The target was a 4Fe-4S binding protein from Slackia. Its modelled binding site comprised a loop rich in cysteine and glycine, a short stretch of helix, and two strands joined by a turn.

Target sequence: MKTRRYAINAAACRGCGACAKACPRKAIKIDMGNAQINYDLCDTCGSCAAACKLRAISLKHGIWLN

Starting antibody Fv: VH: EVQLVQSGAEVKKPGSSVKVSCKASGGSFRNIPISWVRQAPGQGLEWMGGILPVLGATNYAQKFQGRVTITADESTSTAYMELSSLRSEDTAVYYCARRGSEHNYSIIWGQGTLVTVSS VL: NFMLTQPHSVSESPGKTVTISCTRSSGDIETYYVYWYQQRPGSAPTTVIYRDNERPSGVPDRFSGSIDSSSNSASLTISGLKTEDEADYYCQSSDDGPFTMVFGGGTKLTVL

Backbone model:
């Protein structure tokens, strides 16, 4: 159970791949021109948000089972 | 379980326009992108463009920029593709495609719409 | 701007195994998910592999997908070939940009 995770705003994402290249867990791939996070692999490190120049990736608070 | 049902075949003259519909049923519509793909006789698959219905945000392949318009109507769960200034080279089967749901990343295809452009 | 290159045709006998390659000309293949579509004559494409290596419900486990980063390619492998597997097969990946689909040129599989 997680209380936070990074999420990608599909409307802001341009599919550039910078987040995928920055992810040390290789948890992000581009699918139909948008980035998608595999939450089974993601360790919530934030490297993706730091790499996204369009600020399409942000930390979300909630209750997540994965 | 999502099904994509497209409008029927059309015969068009050069210089005219065609508008093909794609109705989604059995799942959500507004937050799932829909792409349009065509296939000329004996040829491969060619992406034309796509739309995110909730925002109306579109992206078109450069080859079709200026001739294609993709729209979506949330109230009827229907996407449309309109291709203008038709030529004989636009004779093809036109498909809509999208993923199955928010949780099903497999791609579901419409049955295809044959558009024939001839004089 | 990239291409996905597939062999134009492959053939193999019933019961054998065939592998269809899909090579990406630029950008890393592992950055973008790969899909595989089967298309029989006169029919719409249907998905046989999504997200590199996942099978939709109803697709037999003799269909498998894989990624080889060293050759920058994806592969569709069909084992235990059946005559009904005779079809055209397309790989598909993404470009930078929303909603994009980039298709390989397609491969005609003949089961002899």

Residues are numbered sequentially along each chain, and binder positions are marked VH or VL. All structures were predicted, and every effect came from comparing modelled interfaces rather than from measurement. Each variant was made from, and compared with, the best design so far, called the template. The first template was the starting Fv, which could not be placed reliably on the target.

## Variant 1: VL E30D/T31D/T100G

Predicted affinity fell with VL E30D/T31D/T100G. The substitutions shortened one acidic side chain in CDR-L1, added another, and removed a side chain from CDR-L3. Neither design had a dependable binding mode, so no contact could account for the fall.

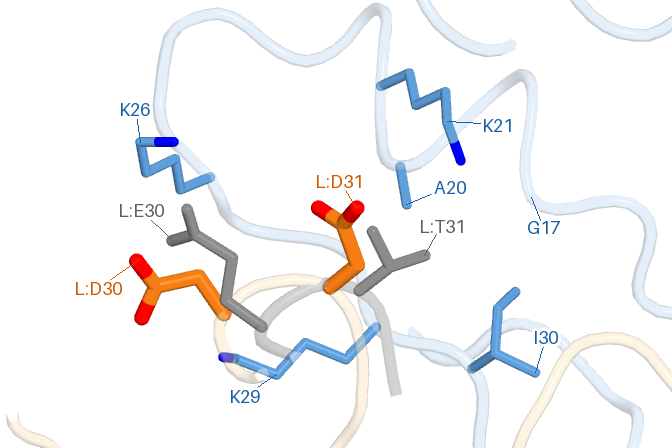
VL E30D/T31D, with old side chains in gray, new ones in orange, and target residues including A20, K21, K26 and K29 in blue. Here and below, any dashes link polar atoms that lie close in one sampled model; the description keeps to bonds found in a majority of the models.

## Variant 2: VL R51W/D52G

The CDR-L2 pair VL R51W/D52G was predicted to be harmful. Two opposite charges gave way to a bulky indole and a flexible glycine. The position of the Fv remained uncertain, leaving the result unexplained.

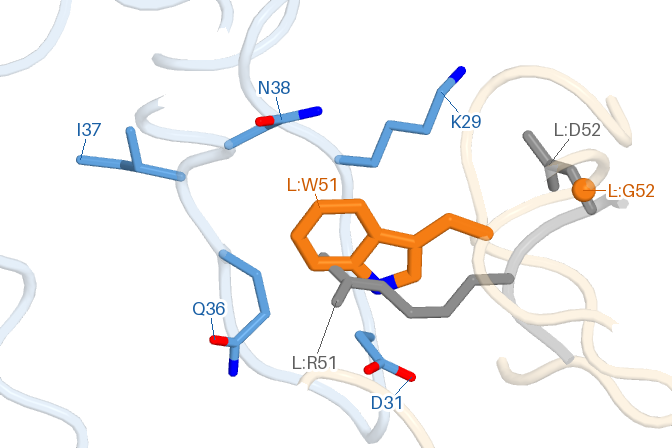
VL R51W/D52G with target K29, D31 and Q36.

## Variant 3: VH R99T

VH R99T lowered predicted affinity. It replaced a long, positive CDR-H3 side chain with a short, polar one, but gave no trustworthy complex from which to infer a cause.

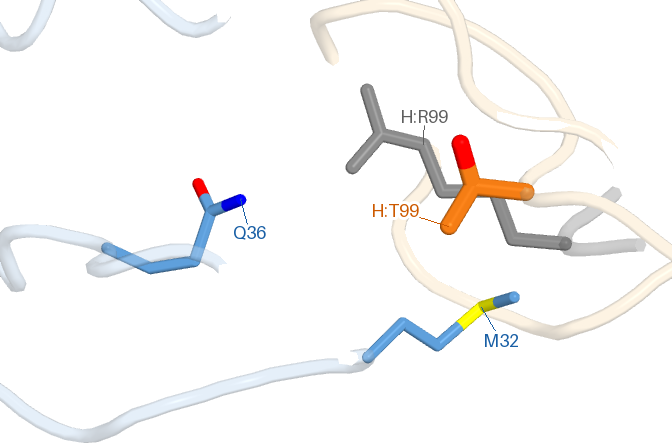
VH R99T with target M32 and Q36.

## Variant 4: VL R51Y/D96G/G97S

Together, VL R51Y/D96G/G97S were predicted to be harmful. They removed a charge from each of CDR-L2 and CDR-L3 and shifted a glycine by one position, possibly changing how CDR-L3 could bend. The interface was still unresolved.

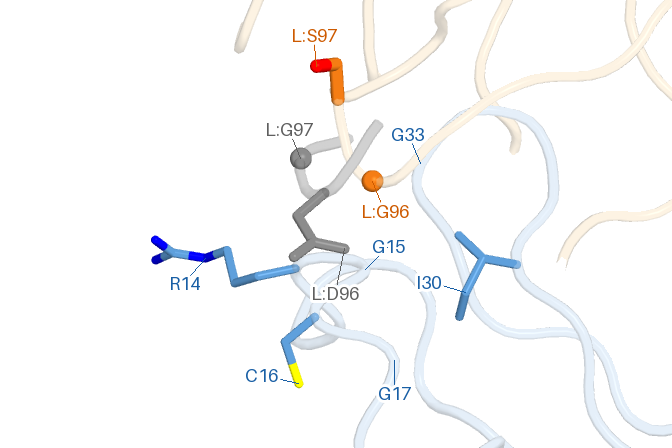
VL D96G/G97S with target R14, G15, C16 and G33.

## Variant 5: VL Y32I/R51N/D95L

With VL Y32I/R51N/D95L, predicted affinity dropped. CDR-L1 lost an aromatic ring, CDR-L2 a positive charge and CDR-L3 a negative one. No reliable contacts emerged to explain the drop, and the starting Fv remained the template.

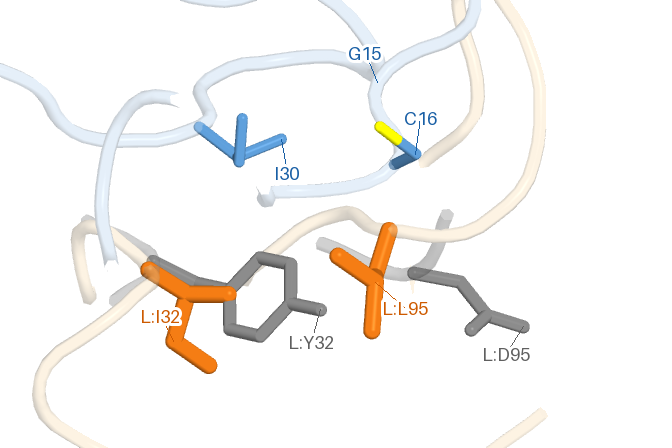
VL Y32I/D95L with target G15, C16 and I30.

## Variant 6: VL T31Y

Predicted affinity rose with VL T31Y in CDR-L1, and this variant became the template. Where the threonine design had lacked a defined binding mode, VL Y31 rested against A20 and K21 of the target helix and formed a main-chain hydrogen bond with target I30. That bond needs no particular side chain, so the gain probably came from the ring covering the alanine methyl group and the hydrocarbon stem of the lysine.

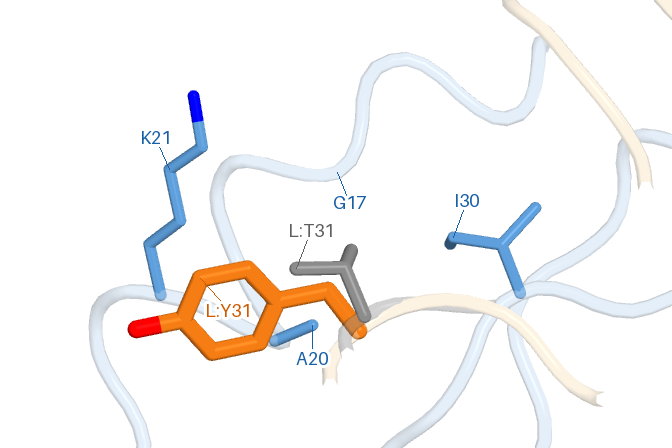
VL T31Y with target G17, A20, K21 and I30.

## Variant 7: VL Y31R/Y33G/P98Q

VL Y31R/Y33G/P98Q was predicted to be harmful, and the complex became uncertain again. In the template, VL Y31 had covered the helix, while VL Y33 had lain across target K29 and D31 and shared a backbone hydrogen bond with target I30. VL P98 had only grazed target R14, M32 and G33. Losing both CDR-L1 rings and placing arginine near target K21 were plausible causes, although neither was tested alone.

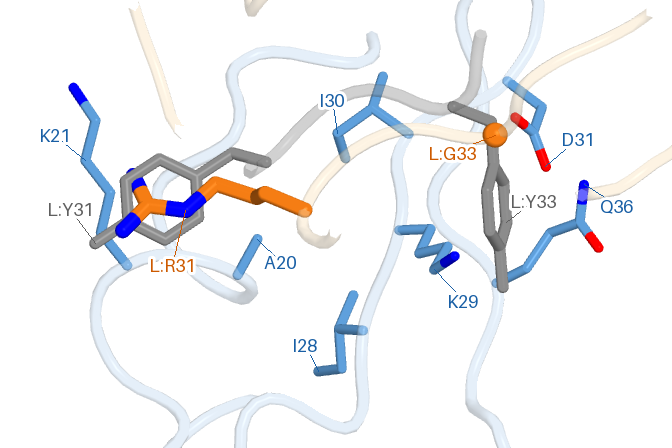
VL Y31R/Y33G with target A20, K21, K29, I30 and D31.

## Variant 8: VH L55V and VL Y32I/S94V

Predicted affinity fell sharply when VH L55V was combined with VL Y32I/S94V. All three original residues had touched the target: VH L55 in CDR-H2 at A11, VL Y32 in CDR-L1 at I30, and VL S94 in CDR-L3 at M32. The variant could not be placed with confidence. Each new side chain branches close to the backbone and may have fitted poorly, but their effects could not be separated.

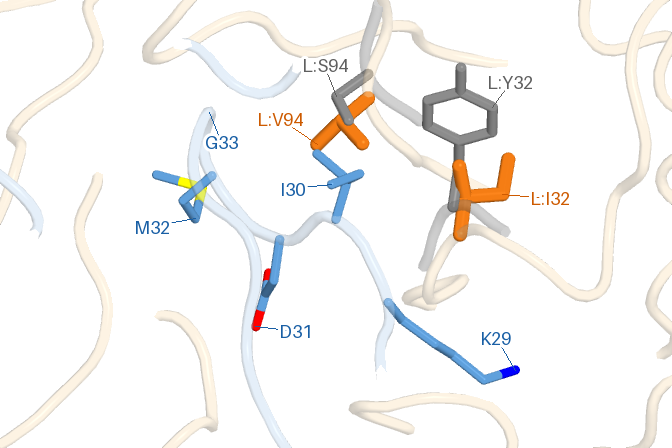
VL Y32I/S94V with target I30, D31, M32 and G33.

## Variant 9: VH Y105P

VH Y105P in CDR-H3 was predicted to be harmless, but brought no gain and was not kept. The tyrosine had leaned on target Q36, whereas proline made no lasting contact. The interaction with Q36 therefore appeared to contribute little.

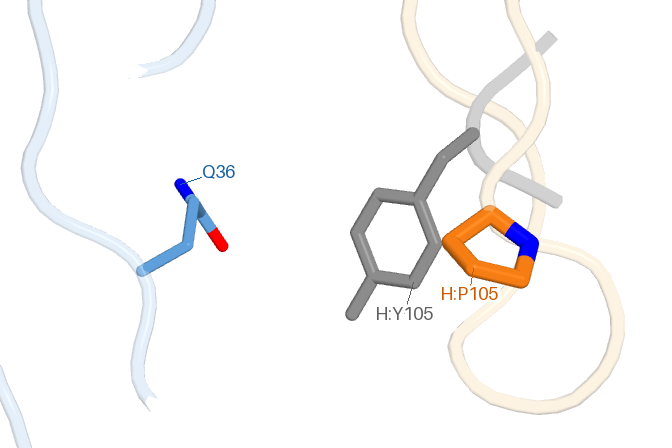
VH Y105P with target Q36.

## Variant 10: VH R99P and VL D95G

Pairing VH R99P with VL D95G raised predicted affinity, and both were carried forward. In CDR-H3, an arginine that had only brushed target Q36 became a proline packed against target M32, a suitable nonpolar partner for its ring. In CDR-L3, VL G95 kept the aspartate's faint contact with target G33 and added one with target G15.

Elsewhere, VL R51 gained a salt bridge to target D31, while VL E30 lost one to target K26. The benefit may thus have involved a wider adjustment of the interface, and could not be assigned to either substitution.

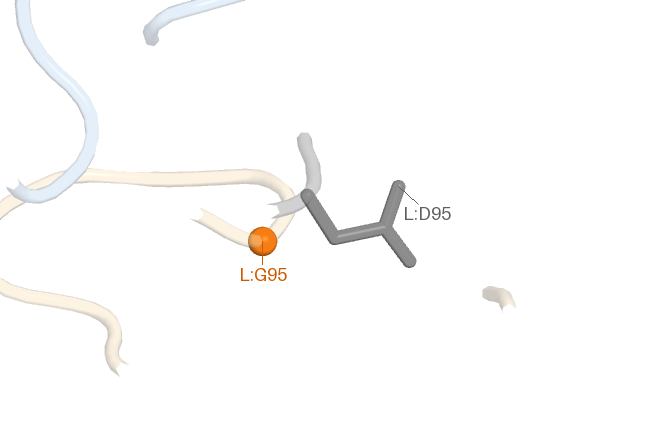
VL D95G, with no target residue near enough to be shown.

## Variant 11: VL Y31D/P98S

VL Y31D/P98S reduced predicted affinity. VL D31 still touched target A20, kept the backbone bond to target I30, and formed a salt bridge with target K21. VL S98 exchanged the proline's packing against target R14 for a hydrogen bond to the backbone of target C13. Further salt bridges joined VL D28 to target K21 and VL E30 to target K26.

Exposed polar groups must shed water to pair, so these new interactions may not have repaid the packing lost with the two rings.

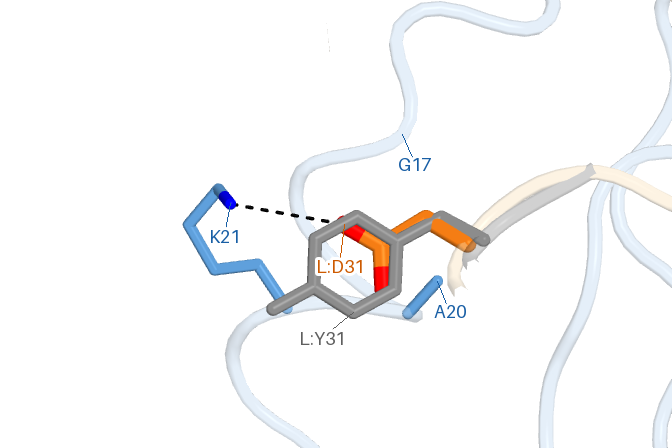
VL Y31D with target G17, A20 and K21.

## Variant 12: VH G100R

Predicted affinity was essentially unchanged by VH G100R, and the template stayed as it was. Neither glycine nor arginine at this CDR-H3 position engaged the target consistently.

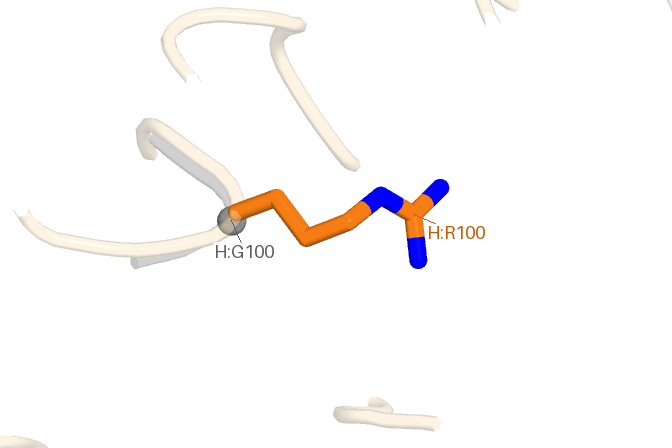
VH G100R, with no target residue within drawing range.

## Variant 13: VH G100R and VL T100S/M101R

VH G100R together with VL T100S/M101R was predicted to be helpful, and all three entered the template. VH R100 again made no steady contact, and VL S100 skimmed target M32 and G33 as the threonine had. VL R101 in CDR-L3 reached target M32, which VL M101 had not engaged, while VH L55 lost its contact with target A11.

Since VH G100R had been neutral alone, the VL pair was the likelier source of the gain, perhaps because the long arginine side chain could lie along the target methionine.

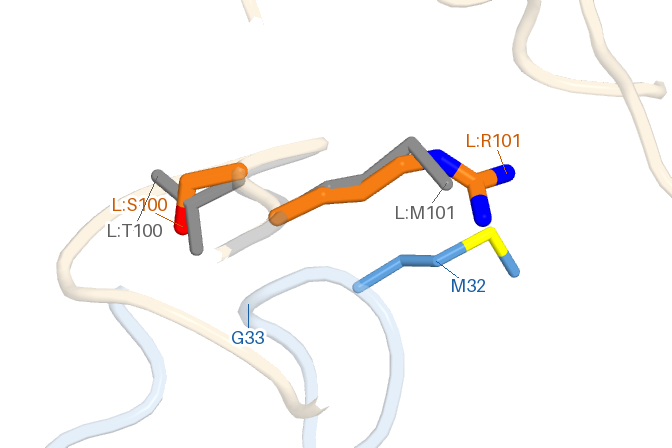
VL T100S/M101R with target M32 and G33.

## Variant 14: VH H103R and VL Y32F/E54K

Predicted affinity rose with VH H103R and VL Y32F/E54K, giving a new template. VL Y32 had contacted target I30, and phenylalanine extended this packing to target C16 and G17. Removing the hydroxyl may have let the ring settle closer to that loop.

The CDR-H3 and CDR-L2 positions had no persistent target contact before or after. Both substitutions made the Fv more positive, however, and an indirect contribution could not be excluded.

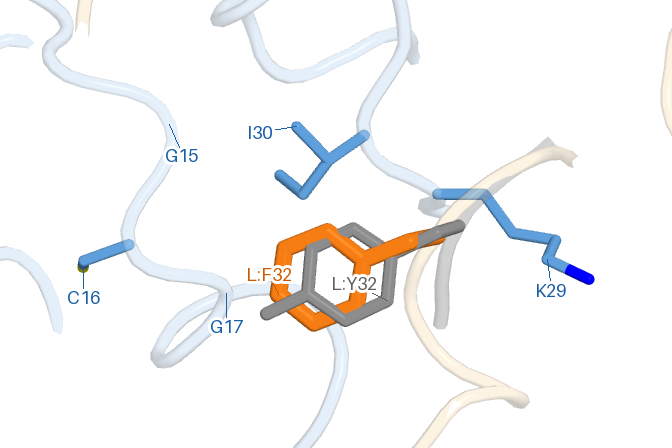
VL Y32F with target C16, G17 and I30.

## Variant 15: VL F32E

On its own, VL F32E caused a large fall in predicted affinity. Glutamate still met target I30 but no longer packed against target C16 or G17, and the main-chain hydrogen bond between VL G97 and target R14 disappeared. This uncharged patch probably suited a nonpolar ring far better than a carboxylate, and the ring may also have helped align the target loop with CDR-L3.

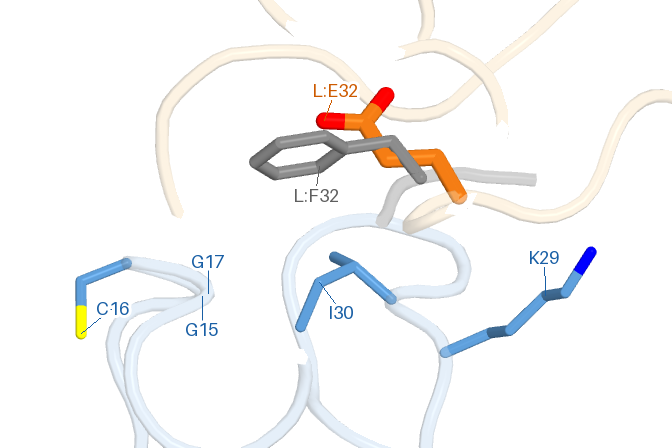
VL F32E with target C16, G17 and I30.

## Variant 16: VL Y31F/F32W/S94N

VL Y31F/F32W/S94N was predicted to be very harmful, and no dependable complex remained. In the template, VL Y31 had covered the helix and VL F32 had fitted against target C16, G17 and I30. VL S94 had nestled beside target I30 and D31, hydrogen bonding to the backbone of target G33. The larger tryptophan and asparagine may have crowded these sites, although loss of the tyrosine hydroxyl could also have mattered.

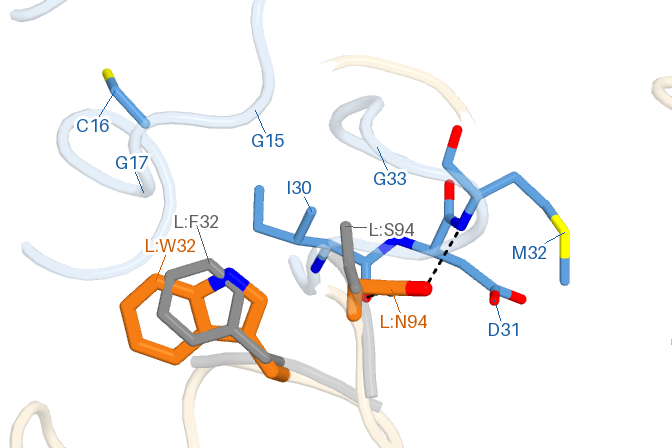
VL F32W/S94N with target C16, G17, I30, D31 and G33.

## The final design

Variant 14 was the best design, with a confidently modelled interface and a predicted affinity far above that of the starting Fv. It carried VH R99P/G100R/H103R and VL T31Y/Y32F/E54K/D95G/T100S/M101R.

Final sequence: VH: EVQLVQSGAEVKKPGSSVKVSCKASGGSFRNIPISWVRQAPGQGLEWMGGILPVLGATNYAQKFQGRVTITADESTSTAYMELSSLRSEDTAVYYCARPRSERNYSIIWGQGTLVTVSS VL: NFMLTQPHSVSESPGKTVTISCTRSSGDIEYFYVYWYQQRPGSAPTTVIYRDNKRPSGVPDRFSGSIDSSSNSASLTISGLKTEDEADYYCQSSGDGPFSRVFGGGTKLTVL

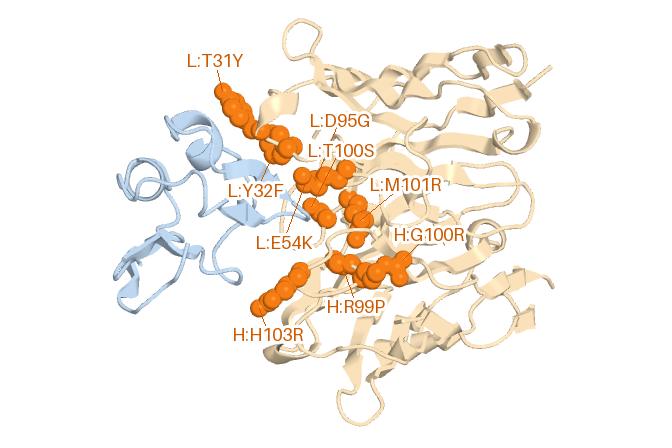
The final complex, with the target in pale blue, the Fv in pale orange, and side chains that differ from the start as orange spheres.

## What the predictions favored

The predictions favored an interface led by aromatic residues in CDR-L1: VL Y31 against target A20 and K21, VL F32 against target C16, G17 and I30, and VL Y33 across target K29 and D31. Target M32 formed a second packing center, surrounded by the compact rings of VH P33 and P99 and the long side chain of VL R101.

Polar contacts complemented this packing. VL R51 and D52 paired with the opposite charges of target D31 and K29, VL Y35 hydrogen bonded to target D31, and the small VL S94 bonded to the backbone of target G33. Main-chain bonds tied CDR-L1 to target I30 and CDR-L3 to target R14 and M32.

The clearest substitution to avoid was an acidic residue at VL position 32. Combined substitutions also argued, less directly, against charged residues at VL 31, isoleucine or tryptophan at VL 32, and larger side chains at VL 94. Overall, the predictions favored keeping well-fitted rings on this target over trading them for additional salt bridges.